A protein surface that sets phenylalanine and leucine side chains among lysine, arginine and glutamate poses a double problem: a binder has to shield the hydrocarbon from water while leaving the charges solvated or paired. Protein SprT from Pseudomonas fluorescens presents such a site, mostly on helices, and the binder here is a nanobody.

Target sequence: MPEQLNTRVEDCFQLAESFFKRPFKRPVVSLKLRGQKAGVAHLHENLLRFNPQLYRENTEHFLKQTVAHEVAHLIAHQLFGDRIQPHGEEWQLIMRGVYELPPDRCHTYEVKRRSVTRYIYKCPCADSDFPFSAQRHSLVRQGRRYLCRRCRNTLVFSGEMRVE

Starting nanobody: EVQLVESGGGLVQPGGSLRLSCAASGRTLSTFYNAWYRQAPGKGRELVAGILPKGGTYYADSVKGRFTISRDNAKNTLYLQMNSLRPEDTAVYYCVASDDFVALYRGSEDSENSYWGQGTLVTVSS

Computed backbone of the complex, before any changes:
Amino acid sequence: MPEQLNTRVEDCFQLAESFFKRPFKRPVVSLKLRGQKAGVAHLHENLLRFNPQLYRENTEHFLKQTVAHEVAHLIAHQLFGDRIQPHGEEWQLIMRGVYELPPDRCHTYEVKRRSVTRYIYKCPCADSDFPFSAQRHSLVRQGRRYLCRRCRNTLVFSGEMRVE
Amino acid sequence: EVQLVESGGGLVQPGGSLRLSCAASGRTLSTFYNAWYRQAPGKGRELVAGILPKGGTYYADSVKGRFTISRDNAKNTLYLQMNSLRPEDTAVYYCVASDDFVALYRGSEDSENSYWGQGTLVTVSS
Repeated sequence: MPEQLNTRVEDCFQLAESFFKRPFKRPVVSLKLRGQKAGVAHLHENLLRFNPQLYRENTEHFLKQTVAHEVAHLIAHQLFGDRIQPHGEEWQLIMRGVYELPPDRCHTYEVKRRSVTRYIYKCPCADSDFPFSAQRHSLVRQGRRYLCRRCRNTLVFSGEMRVE
Repeated sequence: EVQLVESGGGLVQPGGSLRLSCAASGRTLSTFYNAWYRQAPGKGRELVAGILPKGGTYYADSVKGRFTISRDNAKNTLYLQMNSLRPEDTAVYYCVASDDFVALYRGSEDSENSYWGQGTLVTVSS
């Protein structure tokens, strides 16, 4: 239901613009999020990621509270910059004052100030990814080797990069 | 234009209570973001408590649980109930109203959208 989600994001921005009497930049909205987190706000990229499975499981709560929770992070960032705590008084004031919602801190929400690129390495002994930083990846290209903790084989770059 | 007049300051012993009042004239307080600030001798101004047009409140960590901000819209008056007072609460307390939430929250005196009272002195001393 991307239309209802996008409409709620826009509604939340319009409420903030009415409250603060200034424009706010609209984010990119993505449904590329899995696992236990309902949403992630990427402050510098002005990006919201929402979990479509959790959205489908409890659509009413998601539209009412989850969207406002994540939009409030973007609003707080655009007003106050990086010097605030993510769920601090500024975010709480936006939740209470603009959205009239309790500022509940829920472990299913995440805020990232900056996205990073991960370079995915693999080992034959595990069906799991070994994400490397750009620095570690560069060291591998310069000849450094990193061993799997489990089987002691050298971890090998898969060719996949993942932005997180 | 709005004018703000604080009252209720005075000398009180540690552990005591005071209630500050801020009478507003000219415009209705509920159309503004309202706050109490304080300034201790030799210190900068510090946000104490604020109240939003629709009634939500917020407090500095140093006063949470001890101070309560409220507004009586019929009397166009802002209040600060101060309980369990400590010597470090000694300061001049200012009533502030603003059309600009960020200016109010950051305490900017240079904003044309902010109106400050003259202040009322609270002294907490044995």

Residues are numbered sequentially along each chain, without an antibody scheme. All structures and binding effects described here are predictions, not measurements. Each variant is built on the parent sequence, the best design so far, which is replaced only when a variant improves on it.

Val102Ile+Tyr105Asn is evaluated for its effect on binding, and the prediction is unfavorable. In the parent's CDR3, Val102 rests against target Leu79 and Phe80, while Tyr105 covers target Phe80 and hydrogen-bonds to target Glu90. The variant cannot be placed reliably. Loss of the ring is a plausible cause, although the edits are not separated.

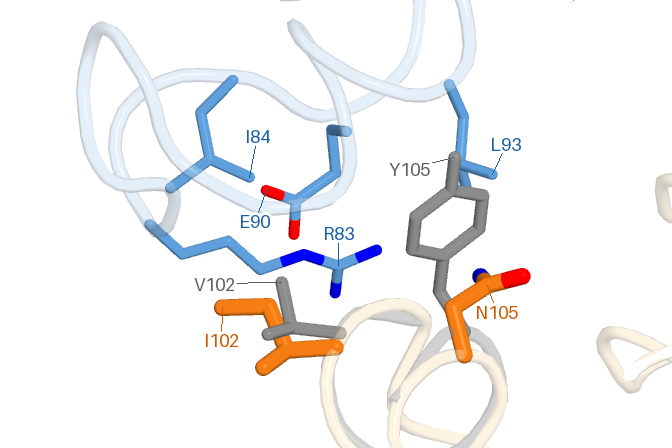
Val102Ile+Tyr105Asn near target Arg83, Ile84, Glu90 and Leu93, with the parent overlaid on the new pose (old side chains gray, new orange, target blue). Dashes in these pictures mark polar contacts in a single prediction; the text goes by what most predictions agree on, which may be fewer bonds.

Judged against the parent sequence, Tyr33Ile+Thr57Glu+Tyr58Ala+Val102Phe confers diminished predicted binding. It removes two binder rings, Tyr33 from target Phe19 and Tyr58 from target Leu93, while adding charge at 57 and bulk at 102. With no dependable pose, the damage cannot be apportioned.

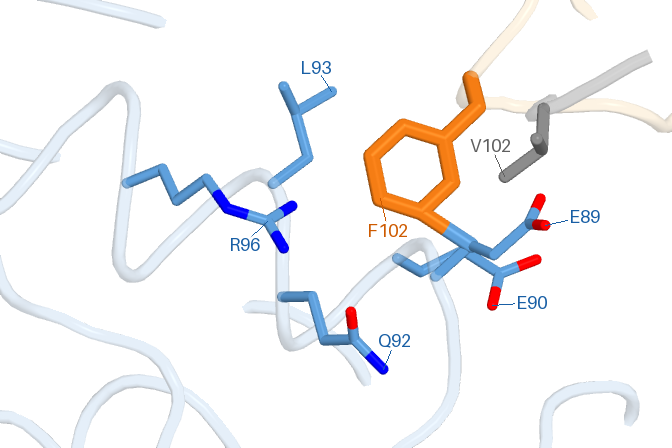
Val102Phe near target Glu89, Glu90, Gln92, Leu93 and Arg96, with the parent overlaid on the new pose.

Under Lys54Arg+Thr57Tyr, modelled binding is worse. In the parent's CDR2, Lys54 forms a salt bridge with target Glu100, and Thr57 grazes target Arg96. Arginine keeps the charge, so size or shape may be at fault, but the new geometry is too uncertain to tell.

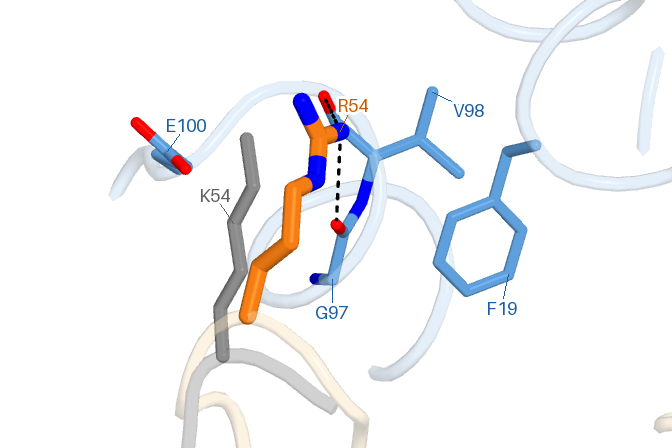
Lys54Arg near target Phe19, Gly97, Val98 and Glu100.

Introducing Leu52Phe+Gly56Val increases predicted affinity. Binder Phe52 keeps the leucine's contact with target Phe19 and also reaches Gly97. Binder Val56 meets target Arg96 and Gly97, where glycine had no steady partner. Having no side chain, target Gly97 probably leaves room that these larger groups fill. Although binder Phe101 loses target Leu93, both edits are carried forward.

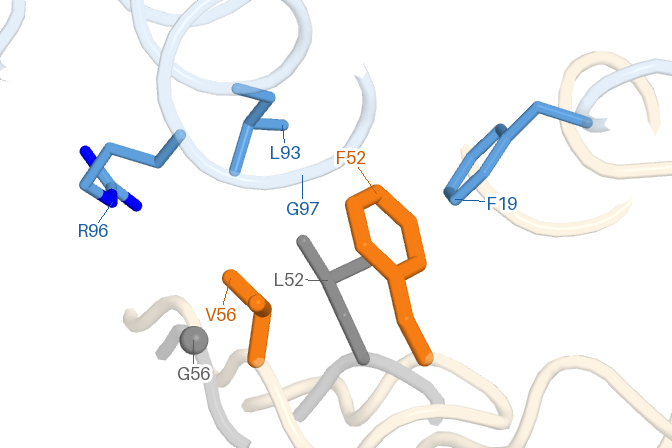
Leu52Phe+Gly56Val near target Phe19, Leu93, Arg96 and Gly97.

If you make Phe52Tyr+Arg106Met, predicted binding drops sharply. The parent's Phe52 lies against target Phe19 and Gly97, and its Arg106 hydrogen-bonds to the backbone of target Phe80. Burying a hydroxyl or losing that donor could each be costly, but no reliable pose emerges to distinguish them.

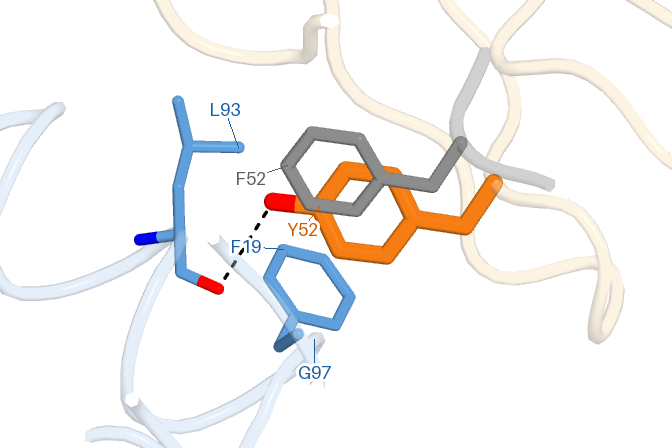
Phe52Tyr near target Phe19, Leu93 and Gly97.

For Tyr33Phe+Phe52Leu+Lys54Ile+Ser114Thr, the computed verdict is neutral. Binder residue 33 trades a hydrogen bond to the backbone of target Phe19 for packing against that residue. Binder residues 52 and 56 lose target Gly97, which Ile54 picks up, while 114 stays out of contact. Gains and losses may cancel, and the parent sequence stands.

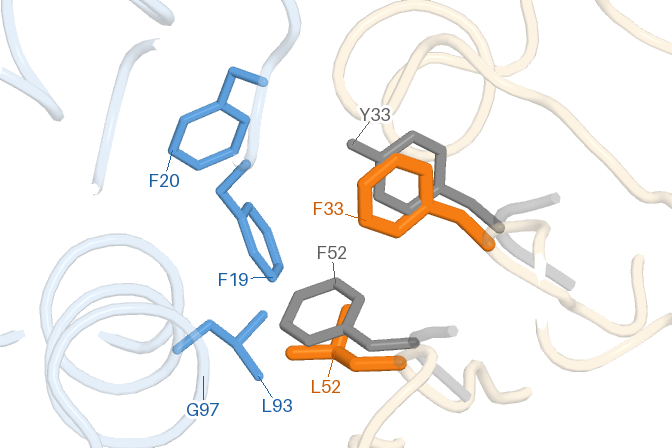
Tyr33Phe+Phe52Leu near target Phe19, Phe20, Leu93 and Gly97.

Compared with the parent sequence, Thr28Ala+Ser108Asp confers essentially no change in predicted binding. Neither position engages the target steadily, before or after, and the edits are not kept.

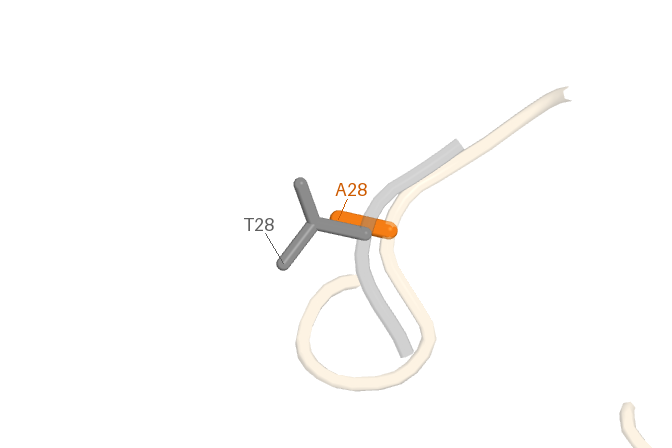
Thr28Ala, with no target residue close enough to draw.

Under Phe32Tyr+Tyr33Phe+Glu112Pro+Asn113Ser, modelled binding is better. Only residue 33, in CDR1, contacts the target, exchanging its backbone hydrogen bond for packing against both target Phe19 and Phe20. A nonpolar ring plausibly suits this aromatic pair, but Tyr33Phe also appears in an earlier neutral variant and cannot take sole credit. All four edits enter the parent sequence.

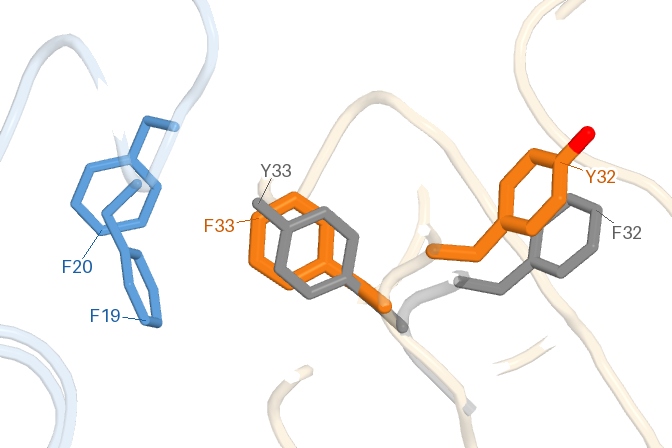
Phe32Tyr+Tyr33Phe with target Phe19 and Phe20.

Introducing Val56Leu+Asp99Leu+Val102Met+Tyr105Lys greatly decreases predicted affinity. Binder Asp99 gives up the charge that pairs with target Lys21, and a flexible cation replaces the ring spanning target Phe80, Glu90 and Leu93. Both contacting valines also grow. Any of these could contribute, and the complex has no well-defined arrangement.

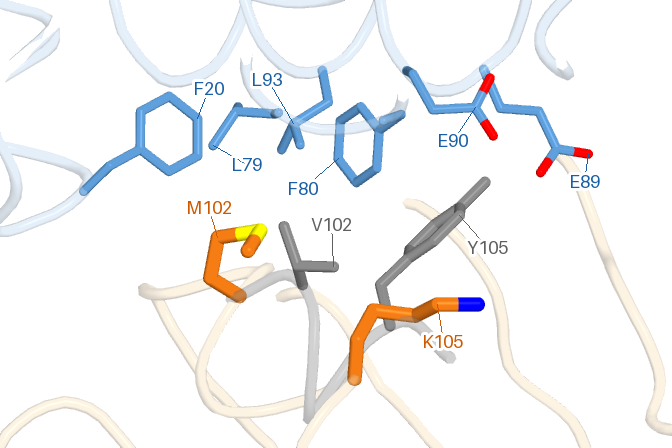
Val102Met+Tyr105Lys near target Phe20, Leu79, Phe80, Glu89, Glu90 and Leu93.

If you make Val56Pro+Tyr58Phe, expected binding goes down. Binder Phe58 still covers target Leu93, but residue 56 leaves target Arg96 and Gly97 for Phe19. Binder Thr57 loses its backbone hydrogen bond to target Arg96, and Phe52 loses target Gly97. Proline's constrained backbone probably reshapes CDR2, at a cost that new contacts elsewhere do not repay.

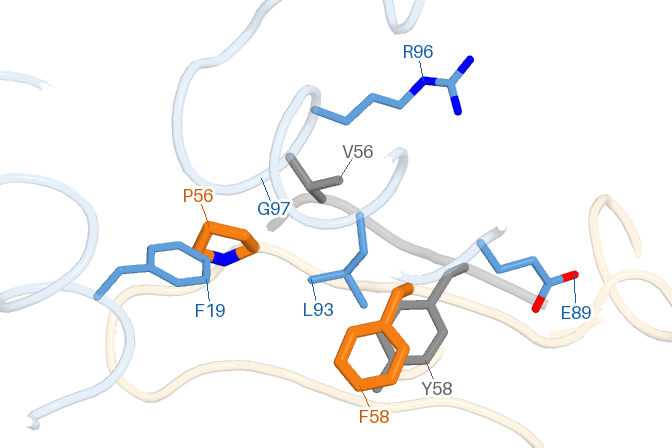
Val56Pro+Tyr58Phe near target Phe19, Glu89, Leu93, Arg96 and Gly97.

Thr31Asp+Phe52Val+Tyr58Val+Asp99His is evaluated next, and the predicted effect is unfavorable. Binder Phe52 by now spans target Phe19, Leu93 and Gly97, whereas valine reaches only Phe19. Binder Val58 retains target Leu93. Target Lys21 loses both its backbone hydrogen bond with residue 31 and its salt bridge with 99, so polar and nonpolar losses may add up.

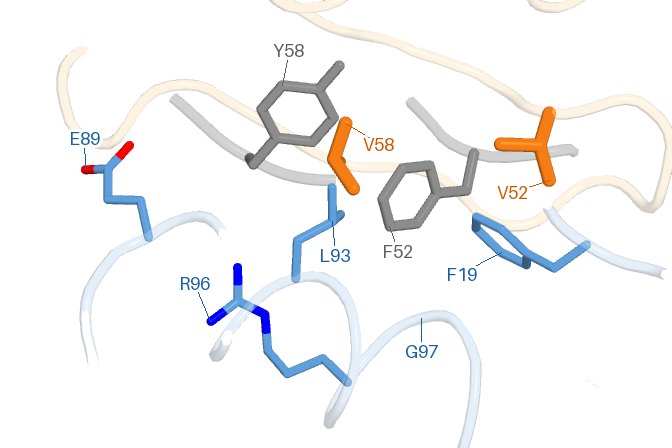
Phe52Val+Tyr58Val near target Phe19, Glu89, Leu93, Arg96 and Gly97.

Judged against the parent sequence, Phe52Ile+Thr57Tyr confers weaker computed binding. Binder Tyr57 preserves the backbone hydrogen bond to target Arg96, but Ile52 holds only target Phe19. The shorter reach at 52 is the likelier cause, despite a regained salt bridge between binder Lys54 and target Glu100.

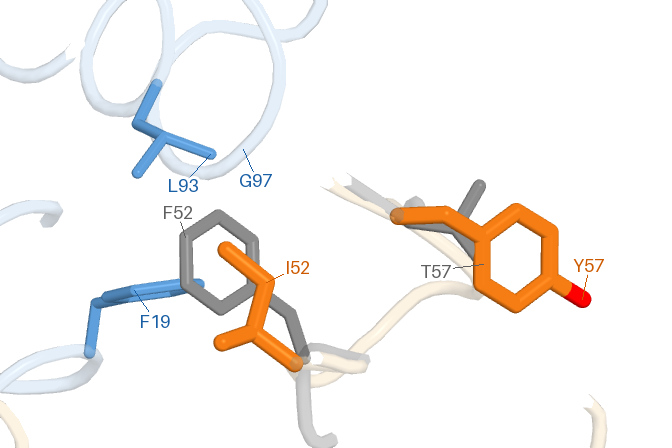
Phe52Ile+Thr57Tyr near target Phe19, Leu93 and Gly97.

Under Phe52Gly+Val56Pro, predicted binding is far worse. Binder Gly52 makes no lasting contact, Pro56 turns to target Phe19, and the nanobody shifts. Even CDR3 is affected, as Phe101 loses target Phe80 and Val102 loses target Leu79. This suggests that CDR2 packing helps position the whole interface.

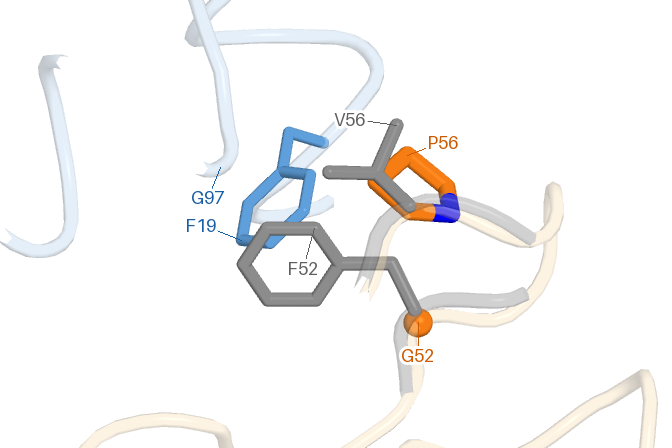
Phe52Gly+Val56Pro near target Phe19 and Gly97, with the parent overlaid on the new pose.

Introducing Phe33Ile+Tyr105Lys severely reduces modelled affinity. One ring is withdrawn from target Phe19 and Phe20, another from target Phe80, Glu90 and Leu93. Lysine could in principle pair with target Glu90, but no trustworthy pose supports such compensation.

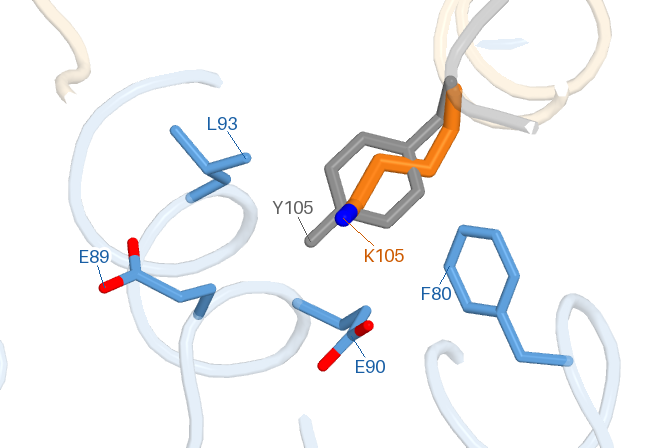
Tyr105Lys near target Phe80, Glu89, Glu90 and Leu93.

If you make Phe52Gly+Lys54Ser+Val56Pro+Arg106Tyr, predicted binding falls steeply. Replacing binder Arg106 removes a like charge near target Arg83, but also the side chain bonded to the backbone of target Phe80. The placement is unresolved, and since Phe52Gly+Val56Pro is already very damaging, little can be learned about the other edits.

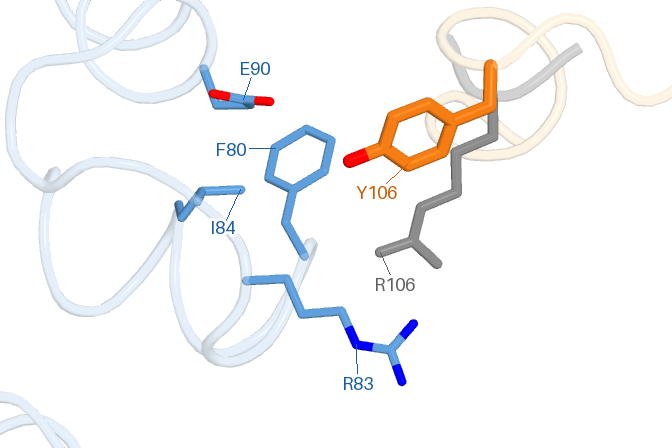
Arg106Tyr near target Phe80, Arg83, Ile84 and Glu90.

For Asn34Val+Ser111Asn, the computed verdict is favorable. Neither position has a steady target contact before or after, yet binder Pro53 now meets target Phe19 and Lys54 pairs with target Glu100. An indirect effect on loop shape is possible, though the contacts do not show how. Both edits are carried forward.

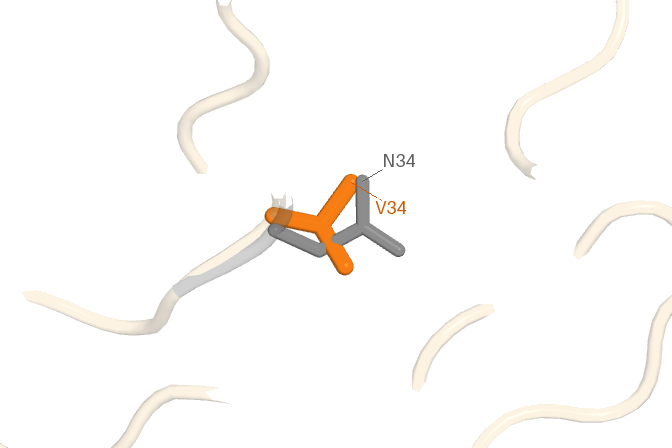
Asn34Val, with no target residue near enough to show.

Relative to this parent sequence, Phe52Gly+Val56Pro+Tyr58Phe+Asp99Glu confers much weaker predicted binding. Binder Phe58 keeps target Leu93, and Glu99 only brushes target Lys21. Binder Pro56 touches target Phe19 and Gly97, but Gly52 disengages, the pose moves, and the links to target Arg96 and Glu100 break. The edits at 52 and 56 again seem the main cause.

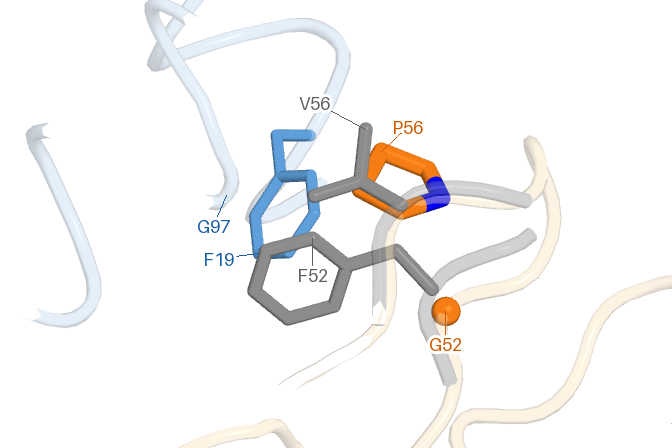
Phe52Gly+Val56Pro beside target Phe19 and Gly97, with the parent overlaid on the new pose.

The best design is therefore Phe32Tyr+Tyr33Phe+Asn34Val+Leu52Phe+Gly56Val+Ser111Asn+Glu112Pro+Asn113Ser. It is predicted to bind far better than the starting nanobody, with moderate confidence in the modelled interface.

Final sequence: EVQLVESGGGLVQPGGSLRLSCAASGRTLSTYFVAWYRQAPGKGRELVAGIFPKGVTYYADSVKGRFTISRDNAKNTLYLQMNSLRPEDTAVYYCVASDDFVALYRGSEDNPSSYWGQGTLVTVSS

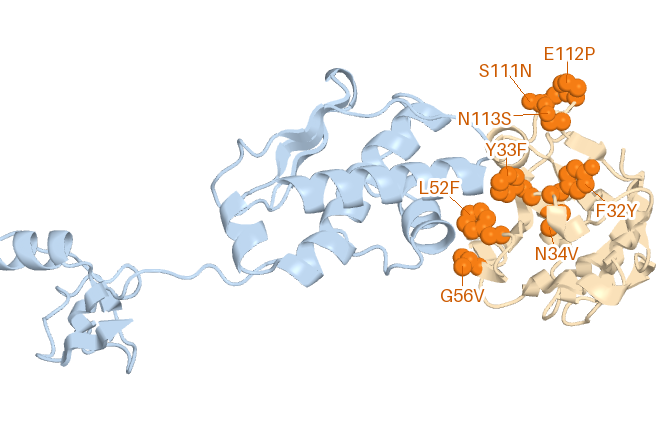
The final complex, with the target pale blue, the binder pale orange and side chains that differ from the start as orange spheres.

The predictions favor a binder that covers this site with aromatic and compact nonpolar side chains from all three loops. In CDR2, that means phenylalanine at 52 across target Phe19, Leu93 and Gly97, valine at 56 against target Arg96 and Gly97, and tyrosine at 58 over target Leu93. In CDR1, Phe33 meets target Phe19 and Phe20. In CDR3, Phe101, Val102 and Tyr105 gather around target Phe80. Polar contacts complete the interface: binder Lys54 pairs with target Glu100, and hydrogen bonds involving backbone link binder Thr31, Thr57 and Arg106 to target Lys21, Arg96 and Phe80, respectively.

The predictions disfavor variants carrying glycine, valine, isoleucine or tyrosine at 52, although leucine is tolerated in one combination. They also disfavor proline at 56 and asparagine or lysine in place of the ring at 105. Because every edit is tested alongside others, these preferences remain inferences, firmest where they recur: keep the packing at 52 and 56, and keep Tyr105.